A tyrosine stands out on the largely helical site of this Lysinibacillus group-specific protein, offering both a ring to pack against and a hydrogen-bonding partner.

Target: MYSNTANMLKQTNNLINALKKLKQNLSFVKLYINSDRILAIYFLSNAYSDFNLFKTIYLSVTPGDQTIDKFLQEYEKFFVEVNKYLEVFNDDSVAEDRLHKEVLFAINELERYLLNLLDVYR

Starting nanobody: QLQLVESGGGLVQAGGSMRLSCAASGSLSNYIMGWHRQAPGKQRELVAAIFLALTAPDDSVKGRFTISRDNTKNTVYLQMNSLKVEDTAVYYCARGSVLDAGIYYWGQGTQVTVSS

Folding the sequences together gives this model.
């Protein structure tokens, strides 16, 4: 039987790939939100599908291990920012720019954490 | 199997208002929802779409129609104001994609008739 840490590490590349797709889809949302809102809706739904895949992988781990608990803590920060972005859209470009920067920062922080896990646990 | 049931259609005078409802047998909160319409002799066309808080009315109804939803009731709405005779159509609720030929779930439609 594999430990929860081993299971999370097996999923780490999949999580990194999902974050890269999420970043790309959110970039397309930003690109089209003011010029083609139907296309922006399409890319936003793809971003949400990427986020749901990430949630599925996240739920496959069990809390109680220090490494897992730290991962869950970083995930919760990421989850808050993505939900704020996905649930609030308006025509105010200043609000959209700030939310986009905040969600990208959260995504990059989680990606950085996952890459460090790969380096530590070889 | 998801079921979508439209209601609220009927006869209305030009310039009037009407609200359509689409009740779902399952959750709508994480899906693109759309209203489409089909006038006699024409193809079905997108009227408005919504995903999360983001809405996109078609240009032909922008400023007159508003799509919204209530996730606690699994219901999507179309508020139609300043109705015109050319808005006469069967209105369909759909869950799926507004751009892709993927699998869609459609309601059976509700007739809206705008008289002069």
């Amino acid at each position: 039987m594999y430990s929860n840490t081993a299971n999370m590490l097996k999923q780490t590349n999949n999580l990194i790939n999902a974050l890269k797709k999420l970043k790309q889809n959110l970039s397309f949302v930003k690109l089209y939100i003011n010029s083609d809102r139907i296309l922006a809706i399409y890319f936003l739904s793809n971003a949400y599908s990427d986020f749901n895949l990430f949630k599925t992988i996240y739920l496959s781990v069990t809390p109680g291990d220090q490494t897992i608990d730290k991962f869950l803590q970083e995930y919760e920060k990421f989850f808050v920012e993505v939900n704020k972005y996905l649930e609030v859209f308006n025509d105010d470009s200043v609000a959209e720019d700030r939310l986009h920067k905040e969600v990208l920062f959260a995504i990059n922080e989680l990606e950085r954490y996952l890459l460090n896990l790969l380096d530590v646990y070889r | 199997q998801l079921q979508l049931v439209e209601s609220g259609g009927g006869l209305v005078q030009a310039g009037g208002s009407m609200r359509l409802s689409c009740a779902a047998s399952g959750s709508l909160s994480n899906y693109i929802m759309g209203w489409h319409r089909q006038a006699p002799g024409k193809q079905r066309e997108l009227v408005a779409a919504i995903f999360l808080a983001l809405t996109a009315p078609d240009d032909s109804v922008k400023g007159r129609f508003t799509i919204s939803r209530d996730n606690t009731k699994n219901t999507v709405y179309l508020q139609m104001n300043s109705l015109k005779v050319e808005d006469t159509a069967v209105y369909y609720c759909a869950r799926g994609s507004v751009l892709d030929a993927g699998i869609y779930y459609w309601g059976q439609g509700t007739q809206v008739t705008v008289s002069s």

All structures and binding outcomes here are computed, not measured. Numbering runs sequentially along each chain. Each mutant is built from and compared with the reference, the best design so far, and its replacements carry forward only if it becomes the new reference. Replaced residues belong to the binder, and those they touch belong to the target.

Q: I32 in CDR1 packs against target I41 and S45, and A56 in CDR2 against R37 and I38. Which binds more strongly, the I32Y/A56Y mutant or the reference?

A: The reference, by a wide predicted margin. No reliable pose emerges, perhaps because two tyrosines overcrowd the helix face.

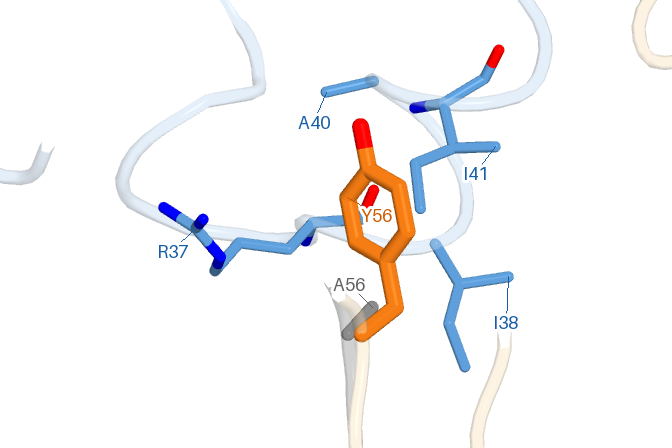
A56Y with target R37, I38 and I41 (old side chain gray, new orange, target blue). Each close-up shows one of several predicted models, with close polar atoms joined by dashes; only those that persist from model to model count as bonds in the text.

Q: In CDR2, F51 touches target L44, S45 and Y48, while L54 meets I33, A40, I41, L44 and F89. Would I32N, F51S and L54V strengthen the grip?

A: No, the predicted grip is far weaker and the placement uncertain. Smaller or polar side chains probably sacrifice hydrophobic packing.

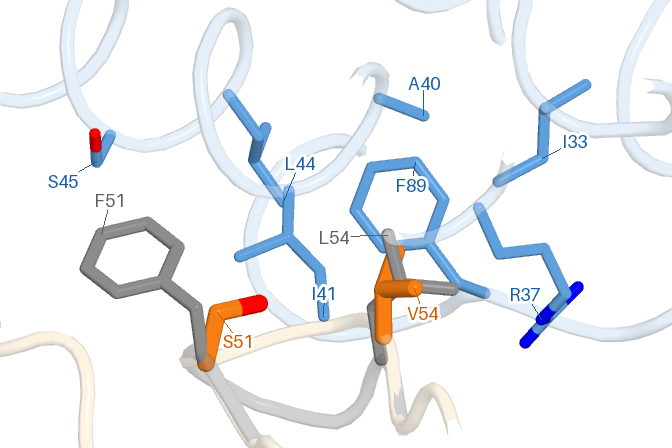
L54V and F51S with target I41, L44 and F89.

Q: In CDR3, S97 grazes target Y42, and L99 contacts I38, L39 and Y42. True or false: F51I, S97L and L99P would favor binding.

A: False; they strongly disfavor modelled binding, leaving no dependable pose. Proline may distort CDR3, and isoleucine lacks phenylalanine's flat ring.

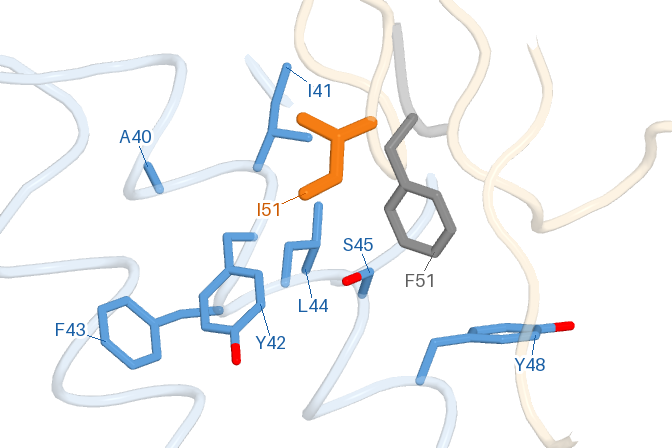
F51I with target L44, S45 and Y48.

Q: A53 brushes target F89, between the helix-packing F51 and A56. Does F51R/A53G/A56N improve binding, or is it a liability?

A: It's a severe predicted liability, with no clear placement. Burying arginine's charge near target L44 could be costly.

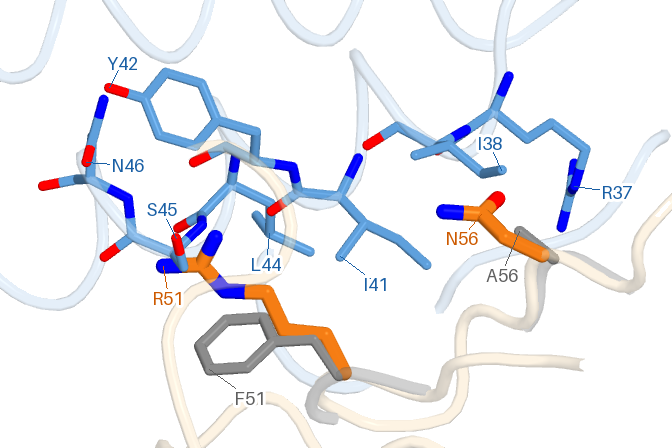
F51R and A56N with target R37, I38 and L44.

Q: F51L and A53R change the residues facing target Y48 and F89, respectively. How does this mutant rank against the reference?

A: The reference is predicted to bind more strongly. The mutant's pose is uncertain, and either the missing ring or the added charge could be responsible.

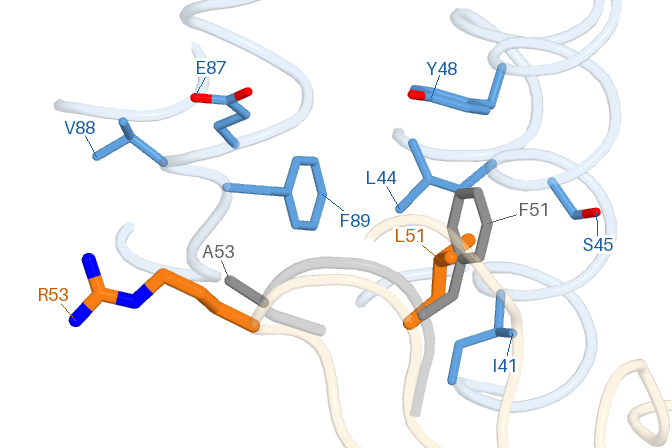
F51L and A53R with target L44, Y48 and F89.

Q: N30 in CDR1 packs against and hydrogen-bonds to target Y48, while A49 in CDR2 scarcely reaches I41. Would N30D and A49I tighten the grip?

A: Yes, predicted binding strengthens, and this mutant becomes the reference. D30 keeps both interactions with Y48, and I49 covers target I38, I41 and Y42. The pose shifts: binder Y104 gains a hydrogen bond to Y42 and L52 reaches F79, while some packing is lost, including I32 against I41. Isoleucine may fill a gap, but neither replacement is tested alone.

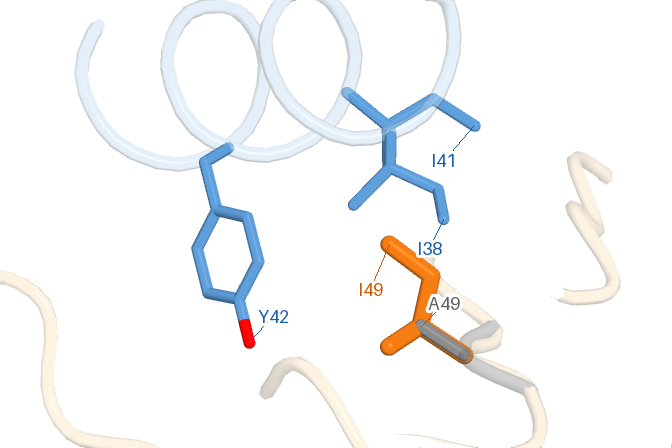
A49I with target I38, I41 and Y42.

Q: L52 now rests against target Y48, F79 and V82, while I49 and A56 share I38. True or false: I49A, L52N and A56G would favor binding.

A: False; computed binding falls sharply. A49 and G56 only skim the helix. N52 hydrogen-bonds to target Y48, but D30 loses that tyrosine and Y104 loses its bond to Y42. Lost contacts probably outweigh the new ones.

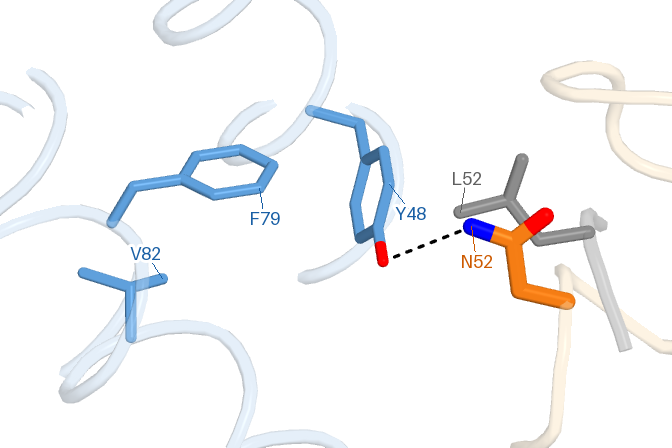
L52N with target Y48, F79 and V82.

Q: I49 and L54 share target I41, L54 also touches N83 and L86, and T55 makes a backbone hydrogen bond to R37. Is I49V/L54F/T55N an improvement or a liability?

A: A large predicted liability. Without a trustworthy pose, contacts cannot explain it.

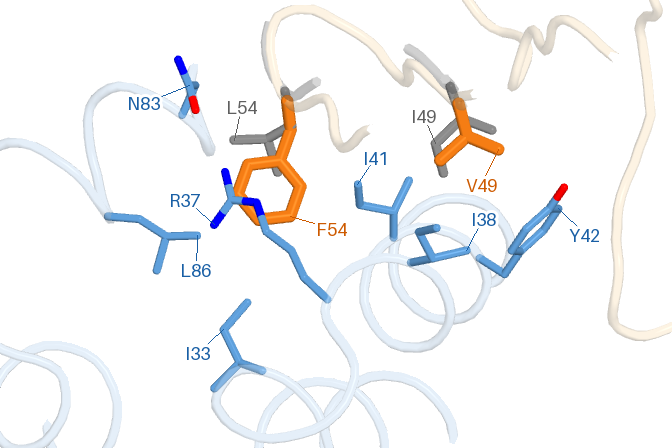
L54F and I49V with target I38, I41 and L86.

Q: L54 lies against target I41, N83 and L86, while G102 in CDR3 has no lasting contact. Which binds more strongly, L54F/G102T or the reference?

A: The reference is predicted to be far stronger, and the mutant's placement is unresolved. The ring may fit poorly in this setting, or threonine may restrict CDR3.

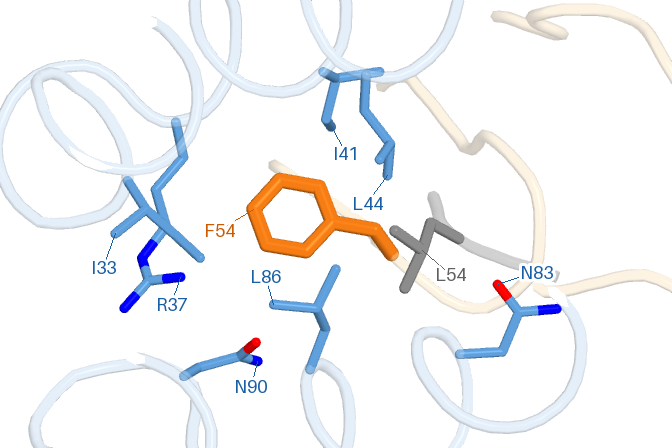
L54F with target I41, N83 and L86.

Q: D30 and F51 both hold target Y48. Would D30F and F51N strengthen that hold?

A: No, modelled binding weakens greatly, with no settled pose. The pair removes a hydrogen-bonding side chain at 30 and a ring at 51, plausibly loosening both contacts.

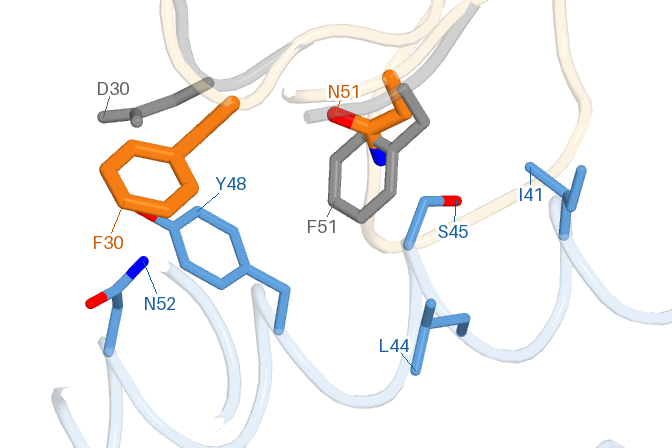
D30F and F51N with target L44, S45 and Y48.

Q: V98 in CDR3 touches target S45 and N46, while I49 and L52 cover largely hydrophobic patches. True or false: I49A, L52D and V98I would favor binding.

A: False; expected binding is much poorer and the pose unreliable. Aspartate probably suits the surface around target F79 and V82 badly.

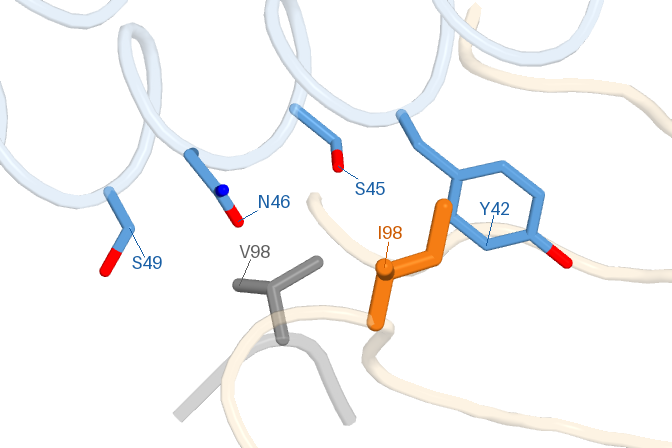
V98I with target Y42, S45 and N46.

Q: D30N, F51L and V98F alter residues touching the target helix from L44 to Y48. Do they help or hinder?

A: They greatly hinder predicted binding, and no clear pose remains. Since N30 is tolerated in the starting design, the lost ring at 51 or added bulk at 98 seems the likelier cause.

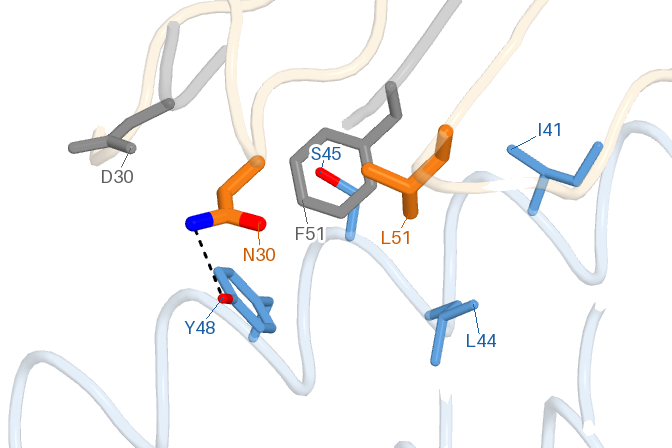
F51L and D30N with target L44, S45 and Y48.

Q: I49 and A56 press against target I38, which P57 only grazes. Which ranks higher, I49A/A56N/P57Y or the reference?

A: The reference, with far stronger computed binding. The mutant cannot be placed reliably; larger residues at 56 and 57 may crowd the helix or reshape CDR2.

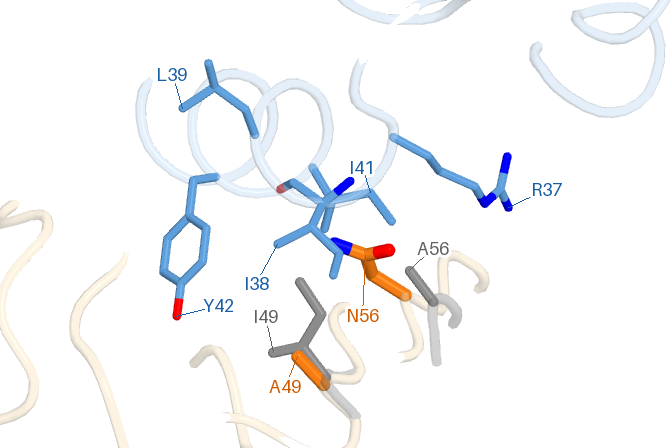
I49A and A56N with target R37, I38 and I41.

Q: I49 covers target I38, I41 and Y42, A53 touches N83, and L54 meets I41, N83 and L86. Would I49A, A53G and L54F strengthen the grip?

A: Yes, predicted binding strengthens greatly, making this the reference. The pose shifts, A49 only brushes target I41, and F54 nestles among I33, R37, I41, F89 and D92. Backbone-to-backbone hydrogen bonds link G53 to target F89 and D92, and F54 to F89. Binder I32 and F51 pick up I41, while Y104 loses its bond to Y42.

Each replacement also appears in poorer mutants, so context seems decisive. Glycine's flexibility and the room freed at 49 may together let the ring settle.

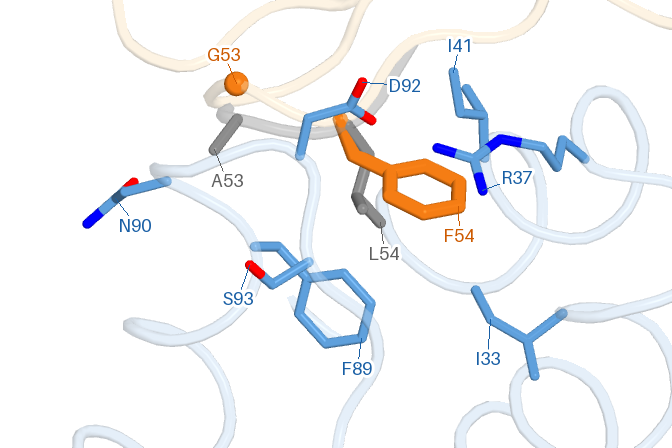
L54F and A53G with target I33, F89 and D92.

Q: F54 occupies that pocket, A56 touches target R37, I38 and I41, and L99 meets L39 and Y42. True or false: F54N, A56D and L99W would favor binding.

A: False; predicted binding drops steeply, without a convincing pose. Polar residues probably undo CDR2's packing, and tryptophan may be too bulky.

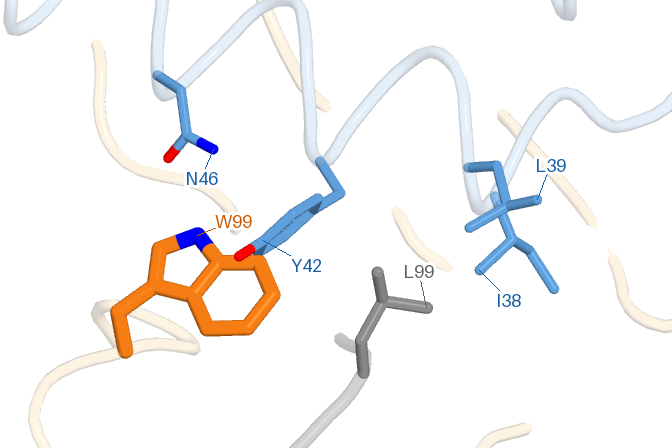
L99W with target L39 and Y42.

Q: D58 in CDR2 makes no consistent contact, and S97 skims target Y42. Is D58E/S97L an improvement or a liability?

A: It's a major predicted liability. L97 packs against Y42 and E58 grazes I38, but the pose moves. Binder L52 trades F89 for F79, F54 gains L44 and L86, I32 loses I41, and G53 loses its backbone bond to F89. The added packing apparently fails to repay that displacement.

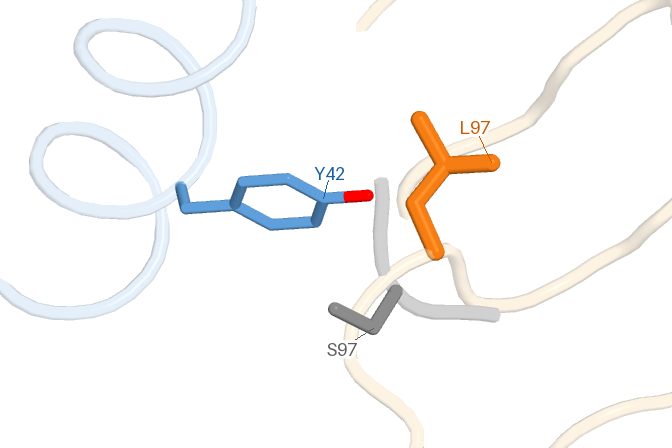
S97L with target Y42.

The best design overall is the I49A/A53G/L54F mutant. It differs from the start by N30D, A53G and L54F, and is predicted to bind far more strongly.

Final nanobody: QLQLVESGGGLVQAGGSMRLSCAASGSLSDYIMGWHRQAPGKQRELVAAIFLGFTAPDDSVKGRFTISRDNTKNTVYLQMNSLKVEDTAVYYCARGSVLDAGIYYWGQGTQVTVSS

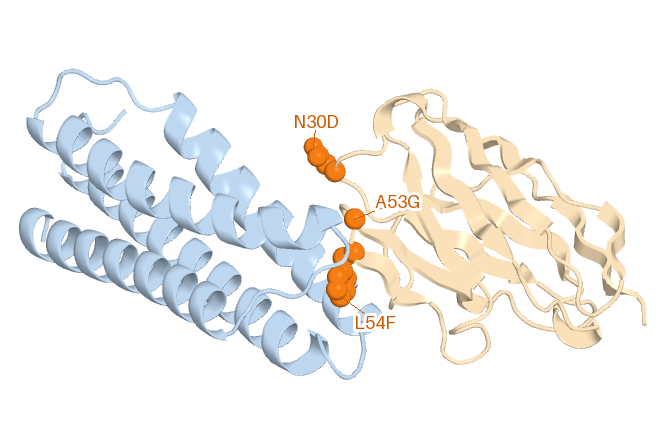
The final complex, target pale blue and binder pale orange, with N30D, A53G and L54F marked by orange spheres.

The predictions favor an interface centered on CDR2. Binder F51 lays an aromatic ring across target I41, L44, S45 and Y48, and every mutant replacing it fares worse, though always alongside other changes. F54, accompanied by flexible G53 and small A49, fills the pocket by target I33 and F89, while positions 53 to 55 make backbone hydrogen bonds with target R37, F89 and D92.

Around this core, the models favor a hydrogen-bonding side chain at binder position 30 for target Y48, a small alanine at 56, and aliphatic residues at 32, 52, 98 and 99, with framework L46 covering target I38. They argue against polar replacements at hydrophobic contacts, extra bulk at 32 and 56, and added packing at the edge that displaces CDR2.